# Antibody Fv design against an Acinetobacter antitoxin Xre/MbcA/ParS-like toxin-binding domain-containing protein

Target sequence: MDNKVVLSKAVLRTAEKLGLSMDQLAQVLGADHTAIINMGVEPVSTAGQQALLLIRVFQSLYALNGGDVEAVQTFMRSPNRMTEGIPVEQIQEDHGLVRVLECIQALLIK

Starting Fv, numbered sequentially along each chain: VH: QVQLVQSGAEVKKPGASVKVSCKASGYTFTVYFLSWVRQAPGQGLEWMGVINSYGSAYYAQKLQGRVTMTTDTSTSTAYMELRSLRSDDTAVYYCARSLRGRFDVWGQGTTVTVSS VL: DIQMTQSPSSLSASVGDRVTITCRASEDSSYTVSWYQQKPGKAPKLLIYANKKLQTGVPSRFSGSGSGTDFTLTISSLQPEDFATYYCQQSYKQITFGQGTKLEIK

In silico complex, binder last:
């Protein structure tokens, strides 16, 4: 089993469930989306590490929202006081994915 | 103040193992990756592998089978164990916080000397 | 693996000089190249990431450029504290570093 194919498939599915366009996903990963589809995503690469974090964002939001994918997508699109922005825009920025994940993790602990 | 503090120097014989610790503070340990990088005397930097806070690790191909990386999230501590030591494993071993493939915070380094 | 080859291996320069260090990747490394400064007995310090972005707290005399396989670190006006060894690093695939460039005072 090829790890980069498994990760590529998982992150594409995650992007769909988060409500991301392919252009937004490419920005989050720092990779062209045709490269993601055709060549896969190596877990040890920059794009791979971003993909693993994005999957974790989805899994955490899914748990936080009781398995409601529409609520997950609403969270991503809505202004958020803890993250101080709009999560879907923030995850496309340099430190934004980590910032959003930190806030979700804090909510899960509470 | 983000900080990575490593365990002290080690002297080992060929064939032994070494386990180096790296304690993180000042940031959310569970949302960053942590890498290990080593540097033999007078030589350049060699990436050894990366671990996430869930204990999934990815190792440099050269070291596959000899290295194990683990974490303890309750103490915000990462560990790197290198087995079957050889003289060319003599190096300073660094832990470093990974952010988008770059290393923005480094530990102070741990000297491991392997000699017969 | 992507091999990163730095040039030169060492150089001597004077305070105030413009210094250029290059790094050639064996394959396209896109926007994943970082540059580090290391002084003897110390851990490396991140200077530049994503080919050209300046790390917080790093003086603006440091700059990065390049794309594809050819990357450059430039120090526009060398200062006494800049004498160190410099490393490039890619994360397009398994992370690899260049072999280093030692910058010495003339």
């Amino acid at each position: 089993m090829d790890n980069k194919v498994v990760l590529s498939k998982a992150v594409l599915r995650t992007a769909e469930k988060l409500g991301l366009s392919m252009d937004q996903l490419a920005q989050v990963l720092g990779a062209d989306h045709t490269a993601i589809i055709n060549m896969g995503v190596e877990p040890v690469s920059t794009a791979g590490q971003q993909a693993l974090l994005l999957i974790r964002v989805f899994q955490s939001l899914y748990a936080l929202n009781g398995g409601d994918v529409e609520a997950v997508q609403t969270f991503m699109r809505s202004p958020n006081r803890m993250t101080e922005g709009i999560p879907v825009e923030q995850i496309q920025e340099d430190h934004g994915l980590v910032r959003v994940l930190e806030c979700i993790q804090a909510l899960l602990i509470k | 103040q983000v900080q990575l503090v490593q365990s002290g120097a080690e002297v080992k014989k060929p064939g032994a193992s070494v386990k180096v610790s790296c304690k993180a503070s000042g940031y959310t340990f569970t949302v960053y990756f942590l890498s290990w990088v080593r540097q033999a005397p007078g030589q350049g930097l060699e990436w050894m592998g990366v671990i996430n806070s869930y204990g999934s690790a990815y190792y440099a191909q050269k070291l596959q089978g000899r290295v194990t990386m683990t974490t303890d999230t309750s103490t915000s501590t990462a560990y790197m164990e290198l087995r079957s030591l050889r003289s060319d494993d003599t190096a300073v071993y660094y832990c470093a916080r990974s952010l988008r493939g770059r290393f923005d915070v480094w530990g102070q380094g741990t000297t491991v000397t392997v000699s017969s | 693996d992507i091999q990163m080859t730095q040039s030169p291996s060492s150089l001597s320069a004077s305070v105030g000089d413009r210094v250029t260090i290059t790094c050639r990747a064996s394959e396209d490394s896109s926007y994943t190249v970082s540059w580090y400064q290391q002084k003897p007995g110390k851990a490396p310090k991140l200077l530049i990431y994503a080919n050209k972005k300046l790390q917080t707290g790093v003086p603006s005399r440091f700059s990065g450029s390049g794309s594809g396989t050819d990357f450059t670190l430039t120090i526009s006006s060398l200062q006494p504290e800049d004498f160190a060894t410099y490393y490039c690093q890619q994360s397009y695939k398994q992370i690899t570093f260049g072999q280093g460039t030692k910058l010495e005072i003339k």

Every structure and outcome here is computed, not measured, with each effect resting on how a prediction rates the interface.

## The heavy-chain loops and target D94

Step 1 puts heavy-chain S98H/R100W into the starting design, and the result ranks far lower. Originally, S98 grazes target Q49, while R100 forms a salt bridge with target D94, packs against Q50 and hydrogen-bonds to T46 through its backbone. The variant has no reliable predicted pose, so lost charge and added bulk are only possible explanations.

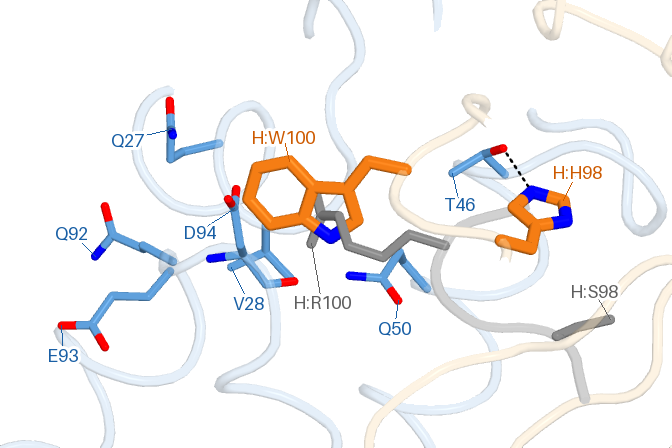
Heavy-chain R100W/S98H near target T46, Q50 and D94, with old side chains gray, new ones orange and target residues blue. These views use one predicted model apiece and draw its polar contacts as dashes; only those that persist from model to model count as bonds in the text.

In step 2, heavy-chain Y54K/R102G also ranks far below the start. Y54 had packed against and hydrogen-bonded to target R56, and R102 had paired with target D94. Neither replacement holds a contact, and light-chain Y49 and K53 engage D94 instead. Lysine may be unwelcome beside the positive R56, though its effect cannot be separated from the glycine's.

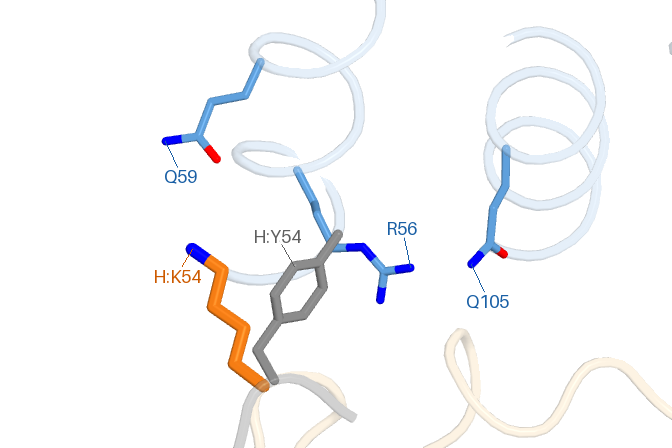
Heavy-chain Y54K with target R56, Q59 and Q105.

Heavy-chain S53T with light-chain S29V, step 3, ranks higher and becomes the running best. Heavy-chain S53 only brushes target R56, and neither new residue touches the target consistently. The contacts do not explain the gain.

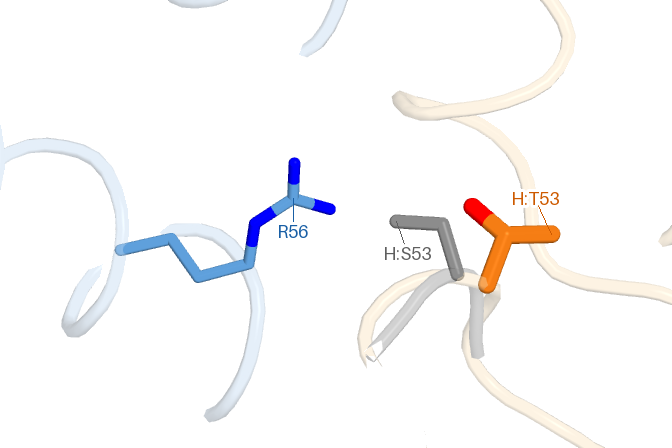
Heavy-chain S53T beside target R56.

Step 4 combines heavy-chain L99R with light-chain Y49V and ranks far lower. Where leucine simply rested against target H95, arginine adds hydrogen bonds to H95 and the D94 backbone, plus a salt bridge to D94. Valine gives up the tyrosine's faint contact with D94. The pose shifts, and heavy-chain T30 loses its hydrogen bonds to target R56 and Q105, so the new polar contacts may come at the expense of the wider fit.

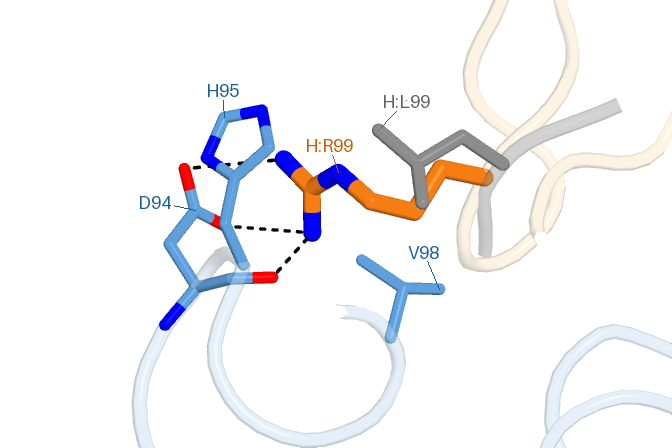
Heavy-chain L99R with target D94, H95 and V98.

With heavy-chain L99I and light-chain Q94T, step 5 ranks higher, and both substitutions are carried forward. The new residues keep their predecessors' partners, target H95 and V44 respectively. Around them, heavy-chain V50 now packs against target V44, and heavy-chain R100 gains hydrogen bonds to the backbone of target E93 and D94. Side chains that branch close to the backbone may help settle these CDR3 loops.

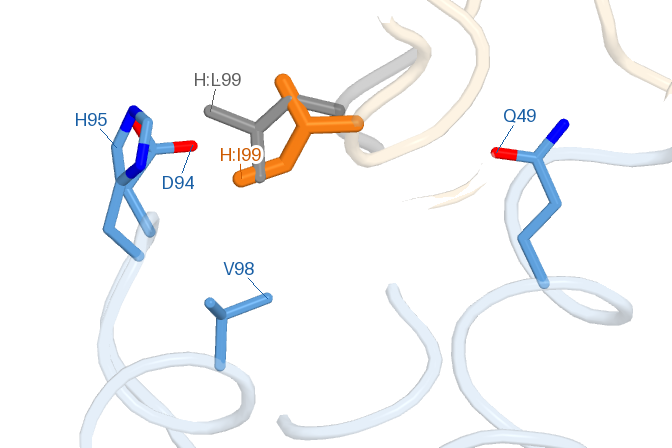
Heavy-chain L99I among target Q49, D94, H95 and V98.

## CDR-H3 and CDR-H1 against the target helices

Step 6, heavy-chain V31W/N52I/R100S with light-chain Y92F, ranks far lower. Serine hydrogen-bonds to target T46, Q49 and Q50 but is too short to reach the E93–D94 loop as arginine did. Tryptophan trades the valine's contact with target V98 for R56 and Q105, and nearby heavy-chain T28 loses target E102. I52 packs more fully against target L52, while F92 still only skims target S45. The shorter reach at 100 and the bulk at 31 are both plausible costs.

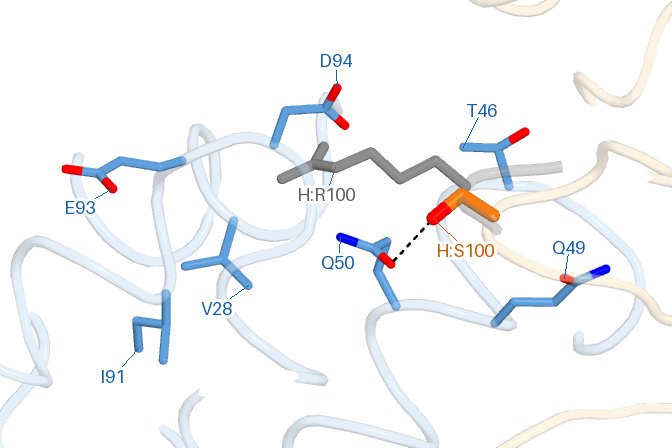
Heavy-chain R100S with target T46, Q49, Q50, E93 and D94.

Heavy-chain R97S/R100H likewise ranks far below the running best in step 7. R97 had only a marginal contact with target H95, and serine has none. Histidine keeps the backbone hydrogen bond to target T46 and bonds to Q50, but lets go of E93 and D94. Removing two positive charges may suit this acidic loop poorly.

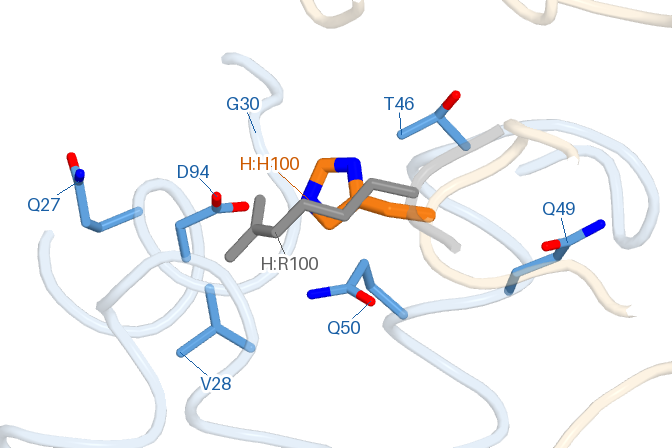
Heavy-chain R100H near target T46, Q49, Q50 and D94.

Step 8 makes heavy-chain T28S/R102V and light-chain Y92R/T94V, and ranks lower. S28 still lies against target E102 but lacks the threonine's hydrogen bond. V102 loses both the salt bridge to target D94 and the hydrogen bond to H95, and heavy-chain R100 loses its own salt bridge. The light-chain positions keep their contacts with target S45 and V44, which points tentatively to the lost heavy-chain polar contacts.

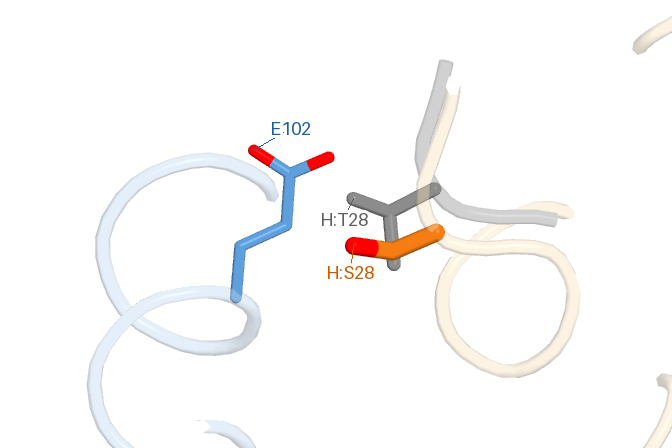
Heavy-chain T28S beside target E102.

In step 9, heavy-chain R100V/G101L with light-chain Y49D/I95V ranks far lower. V100 packs against target T46, Q49 and Q50 without any of the arginine's polar bonds. L101 adds packing around target V44 and S45 but forfeits the glycine's backbone hydrogen bond to Q49. Light-chain V95 loses weak contacts, and D49, although bonded to target H95, puts a negative charge beside D94. Removing a positive partner for that aspartate while adding a like charge is probably unfavorable.

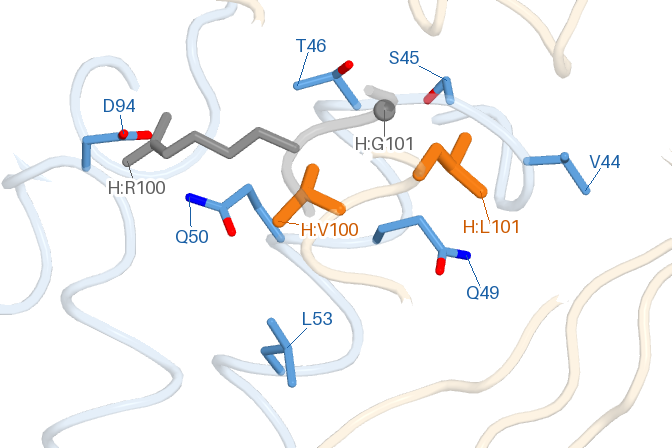
Heavy-chain R100V/G101L with target V44, S45, T46, Q49, Q50 and D94.

## Around target L53 and R56

Step 10 introduces heavy-chain F33L/N52L/Y54G/R102Y, which ranks higher and takes over as the running best. L33 keeps the phenylalanine's packing against target Q49 and L53, though not L52. Heavy-chain L52 packs against target R56, where asparagine had only grazed target L52. Glycine at 54 largely withdraws from R56, while heavy-chain T53 now hydrogen-bonds to it through both backbone and side chain. Removing the ring at 54 may let CDR-H2 fit around this arginine.

Heavy-chain Y102 keeps the hydrogen bond to target H95, and heavy-chain I99 gains packing against V98. The salt bridges from heavy-chain positions 100 and 102 to target D94 both disappear, so a higher rank does not require them. No single substitution can be credited.

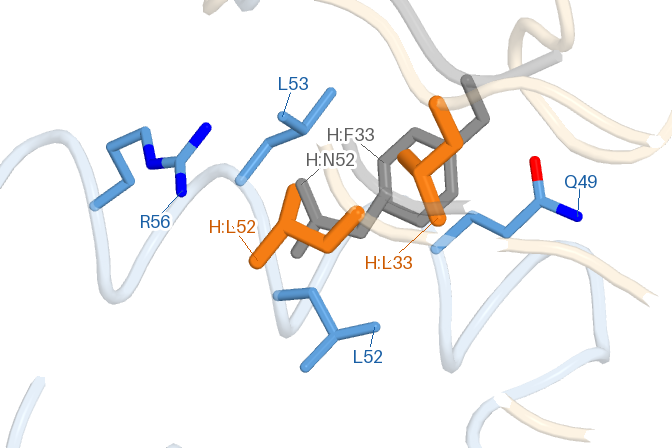
Heavy-chain F33L/N52L with target Q49, L52, L53 and R56.

Heavy-chain L33R/V50T/L52M/R100P, step 11, ranks far lower. R33 and T50 retain only traces of the packing that leucine made with target Q49 and L53 and valine made with V44. M52 turns from target R56 to L52, and heavy-chain T53 loses both bonds to R56. Proline packs against target Q49, Q50 and L53 but bonds to neither T46 nor D94. Polar residues at two nonpolar packing positions may compound that loss.

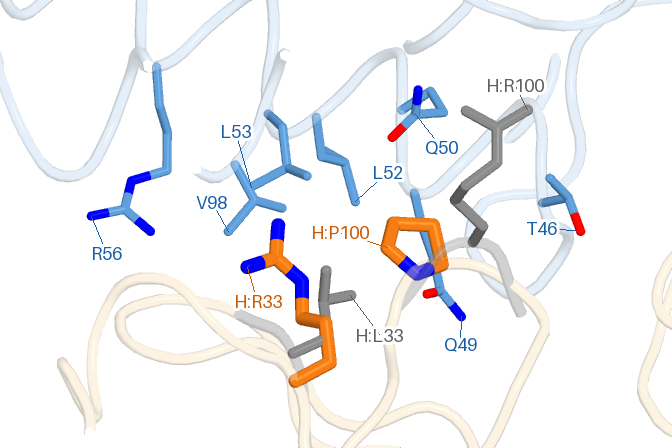
Heavy-chain R100P/L33R with target T46, Q49, Q50, L53 and R56.

Step 12 pairs heavy-chain R100P with light-chain Y49H and ranks lower. Proline, which has no backbone NH to donate, again replaces the arginine's hydrogen bonds with packing alone. Histidine bonds to target D94, whereas the tyrosine lay against H95. The drop is smaller than in step 11, suggesting that proline was not the only cost there.

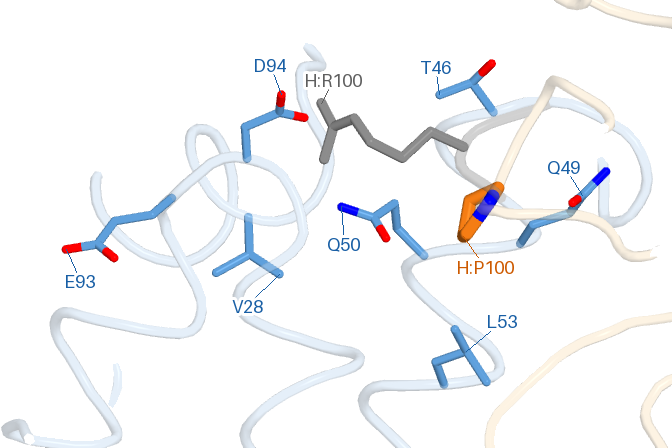
Heavy-chain R100P near target T46, Q49, Q50, L53 and D94.

## Packing from target V44 to E102

For step 13, heavy-chain V50W/Y58I ranks below the running best. Tryptophan extends the valine's contact with target V44 to S45, while isoleucine keeps V44 but loses the tyrosine's packing against P43. CDR-H3 gains hydrogen bonds to target Q49, yet the heavy-chain T53 side chain releases R56. Redistributing bulk here may disturb how CDR-H2 sits.

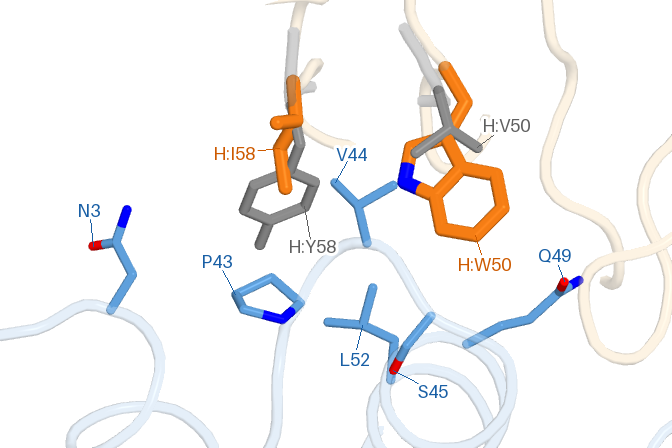
Heavy-chain Y58I/V50W with target P43, V44, S45 and L52.

Step 14, heavy-chain V31L with light-chain T32A, ranks lower too. Leucine meets the same target residues as valine, V98, L101 and E102, and light-chain position 32 remains barely in reach of target T46. However, heavy-chain T28 loses target E102, as it did alongside tryptophan at 31, and heavy-chain I99 loses H95. A larger residue at 31 may nudge CDR-H1 out of place.

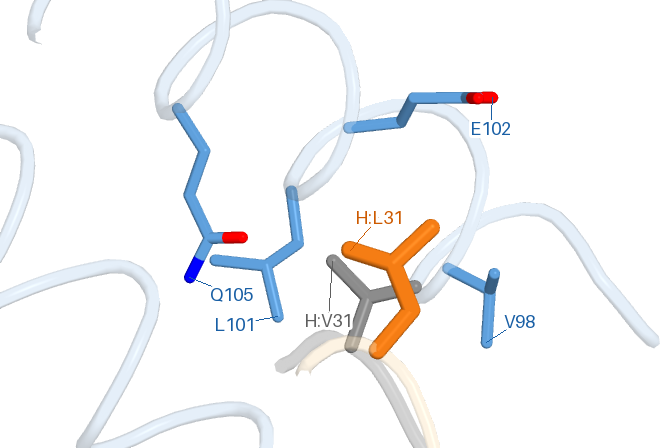
Heavy-chain V31L against target V98, L101, E102 and Q105.

Heavy-chain L33F/Y102R restores two starting residues in step 15 and ranks lower. Phenylalanine regains target L52, and arginine exchanges the tyrosine's hydrogen bond to H95 for a salt bridge to D94. Meanwhile, the heavy-chain T53 side chain loses target R56, and light-chain Y49 and K53 stop packing against H95 and D94. Leucine and tyrosine are thus favored as a pair in this setting, although their separate shares are unknown.

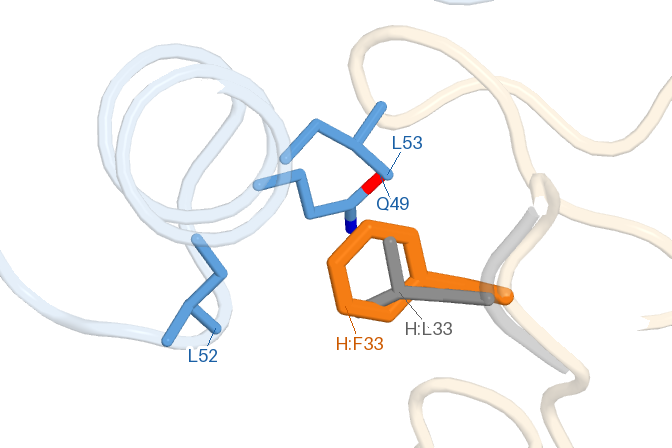
Heavy-chain L33F with target Q49, L52 and L53.

In step 16, heavy-chain L33S/L52I ranks lower. Serine loses the leucine's packing against target Q49 and L53 entirely. Isoleucine contacts target L52 instead of R56, and the heavy-chain T53 backbone no longer bonds to R56. Both the unfilled space at 33 and the looser hold on R56 could contribute.

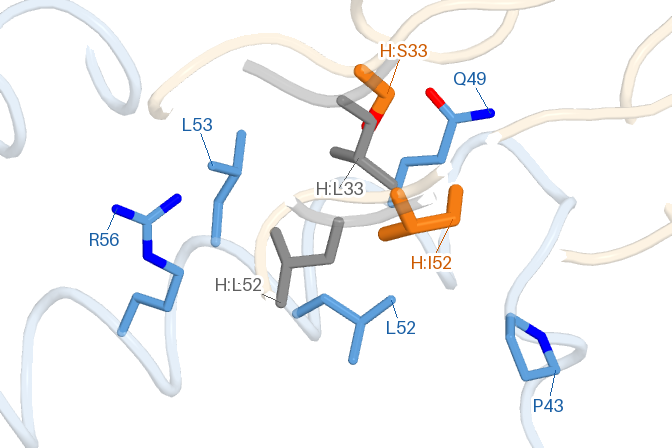
Heavy-chain L33S/L52I with target Q49, L52, L53 and R56.

## The whole interface

The best design overall comes from step 10 and carries heavy-chain F33L/N52L/S53T/Y54G/L99I/R102Y and light-chain S29V/Q94T. It ranks far higher than the start, with a confidently predicted interface.

Final sequence: VH: QVQLVQSGAEVKKPGASVKVSCKASGYTFTVYLLSWVRQAPGQGLEWMGVILTGGSAYYAQKLQGRVTMTTDTSTSTAYMELRSLRSDDTAVYYCARSIRGYFDVWGQGTTVTVSS VL: DIQMTQSPSSLSASVGDRVTITCRASEDVSYTVSWYQQKPGKAPKLLIYANKKLQTGVPSRFSGSGSGTDFTLTISSLQPEDFATYYCQQSYKTITFGQGTKLEIK

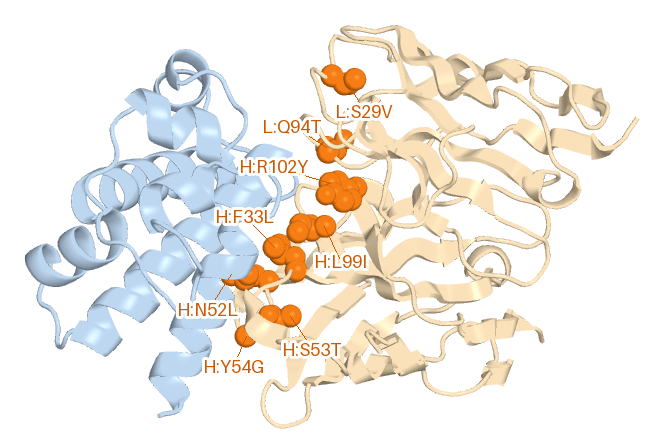
The final complex, with the target pale blue, the binder pale orange and side chains that differ from the start as orange spheres.

Because the substitutions come in groups, preferences at single positions are inferences. At the target's E93–H95 loop, the predictions favor long arginine at heavy-chain 100, touching Q50 and bonding to the D94 backbone, with isoleucine at 99 against H95 and V98 and tyrosine at 102 bonding to H95. Light-chain Y49 packs against target H95, and light-chain K53 supplies the salt bridge to D94. Main-chain hydrogen bonds from heavy-chain R100 and light-chain S91 hold target T46, and one from heavy-chain G101 holds Q49.

Along the helices, the predictions favor modest nonpolar side chains: heavy-chain V31 against target V98, L101 and E102, and heavy-chain L33 against Q49 and L53. Heavy-chain T28 offers target E102 a hydroxyl, and heavy-chain Y32 covers V98. Target R56 is best served by leucine packing from heavy-chain 52 and hydrogen bonds from heavy-chain T30 and T53, with glycine at 54. The target's P43–V44 patch takes nonpolar and aromatic cover from heavy-chain W47, V50 and Y58.

The predictions argue against replacing heavy-chain R100, enlarging heavy-chain 31 or 50, making heavy-chain 33 polar, or placing like charges beside target D94 or R56. An extra salt bridge is not favored when it comes with lost packing and hydrogen bonds elsewhere.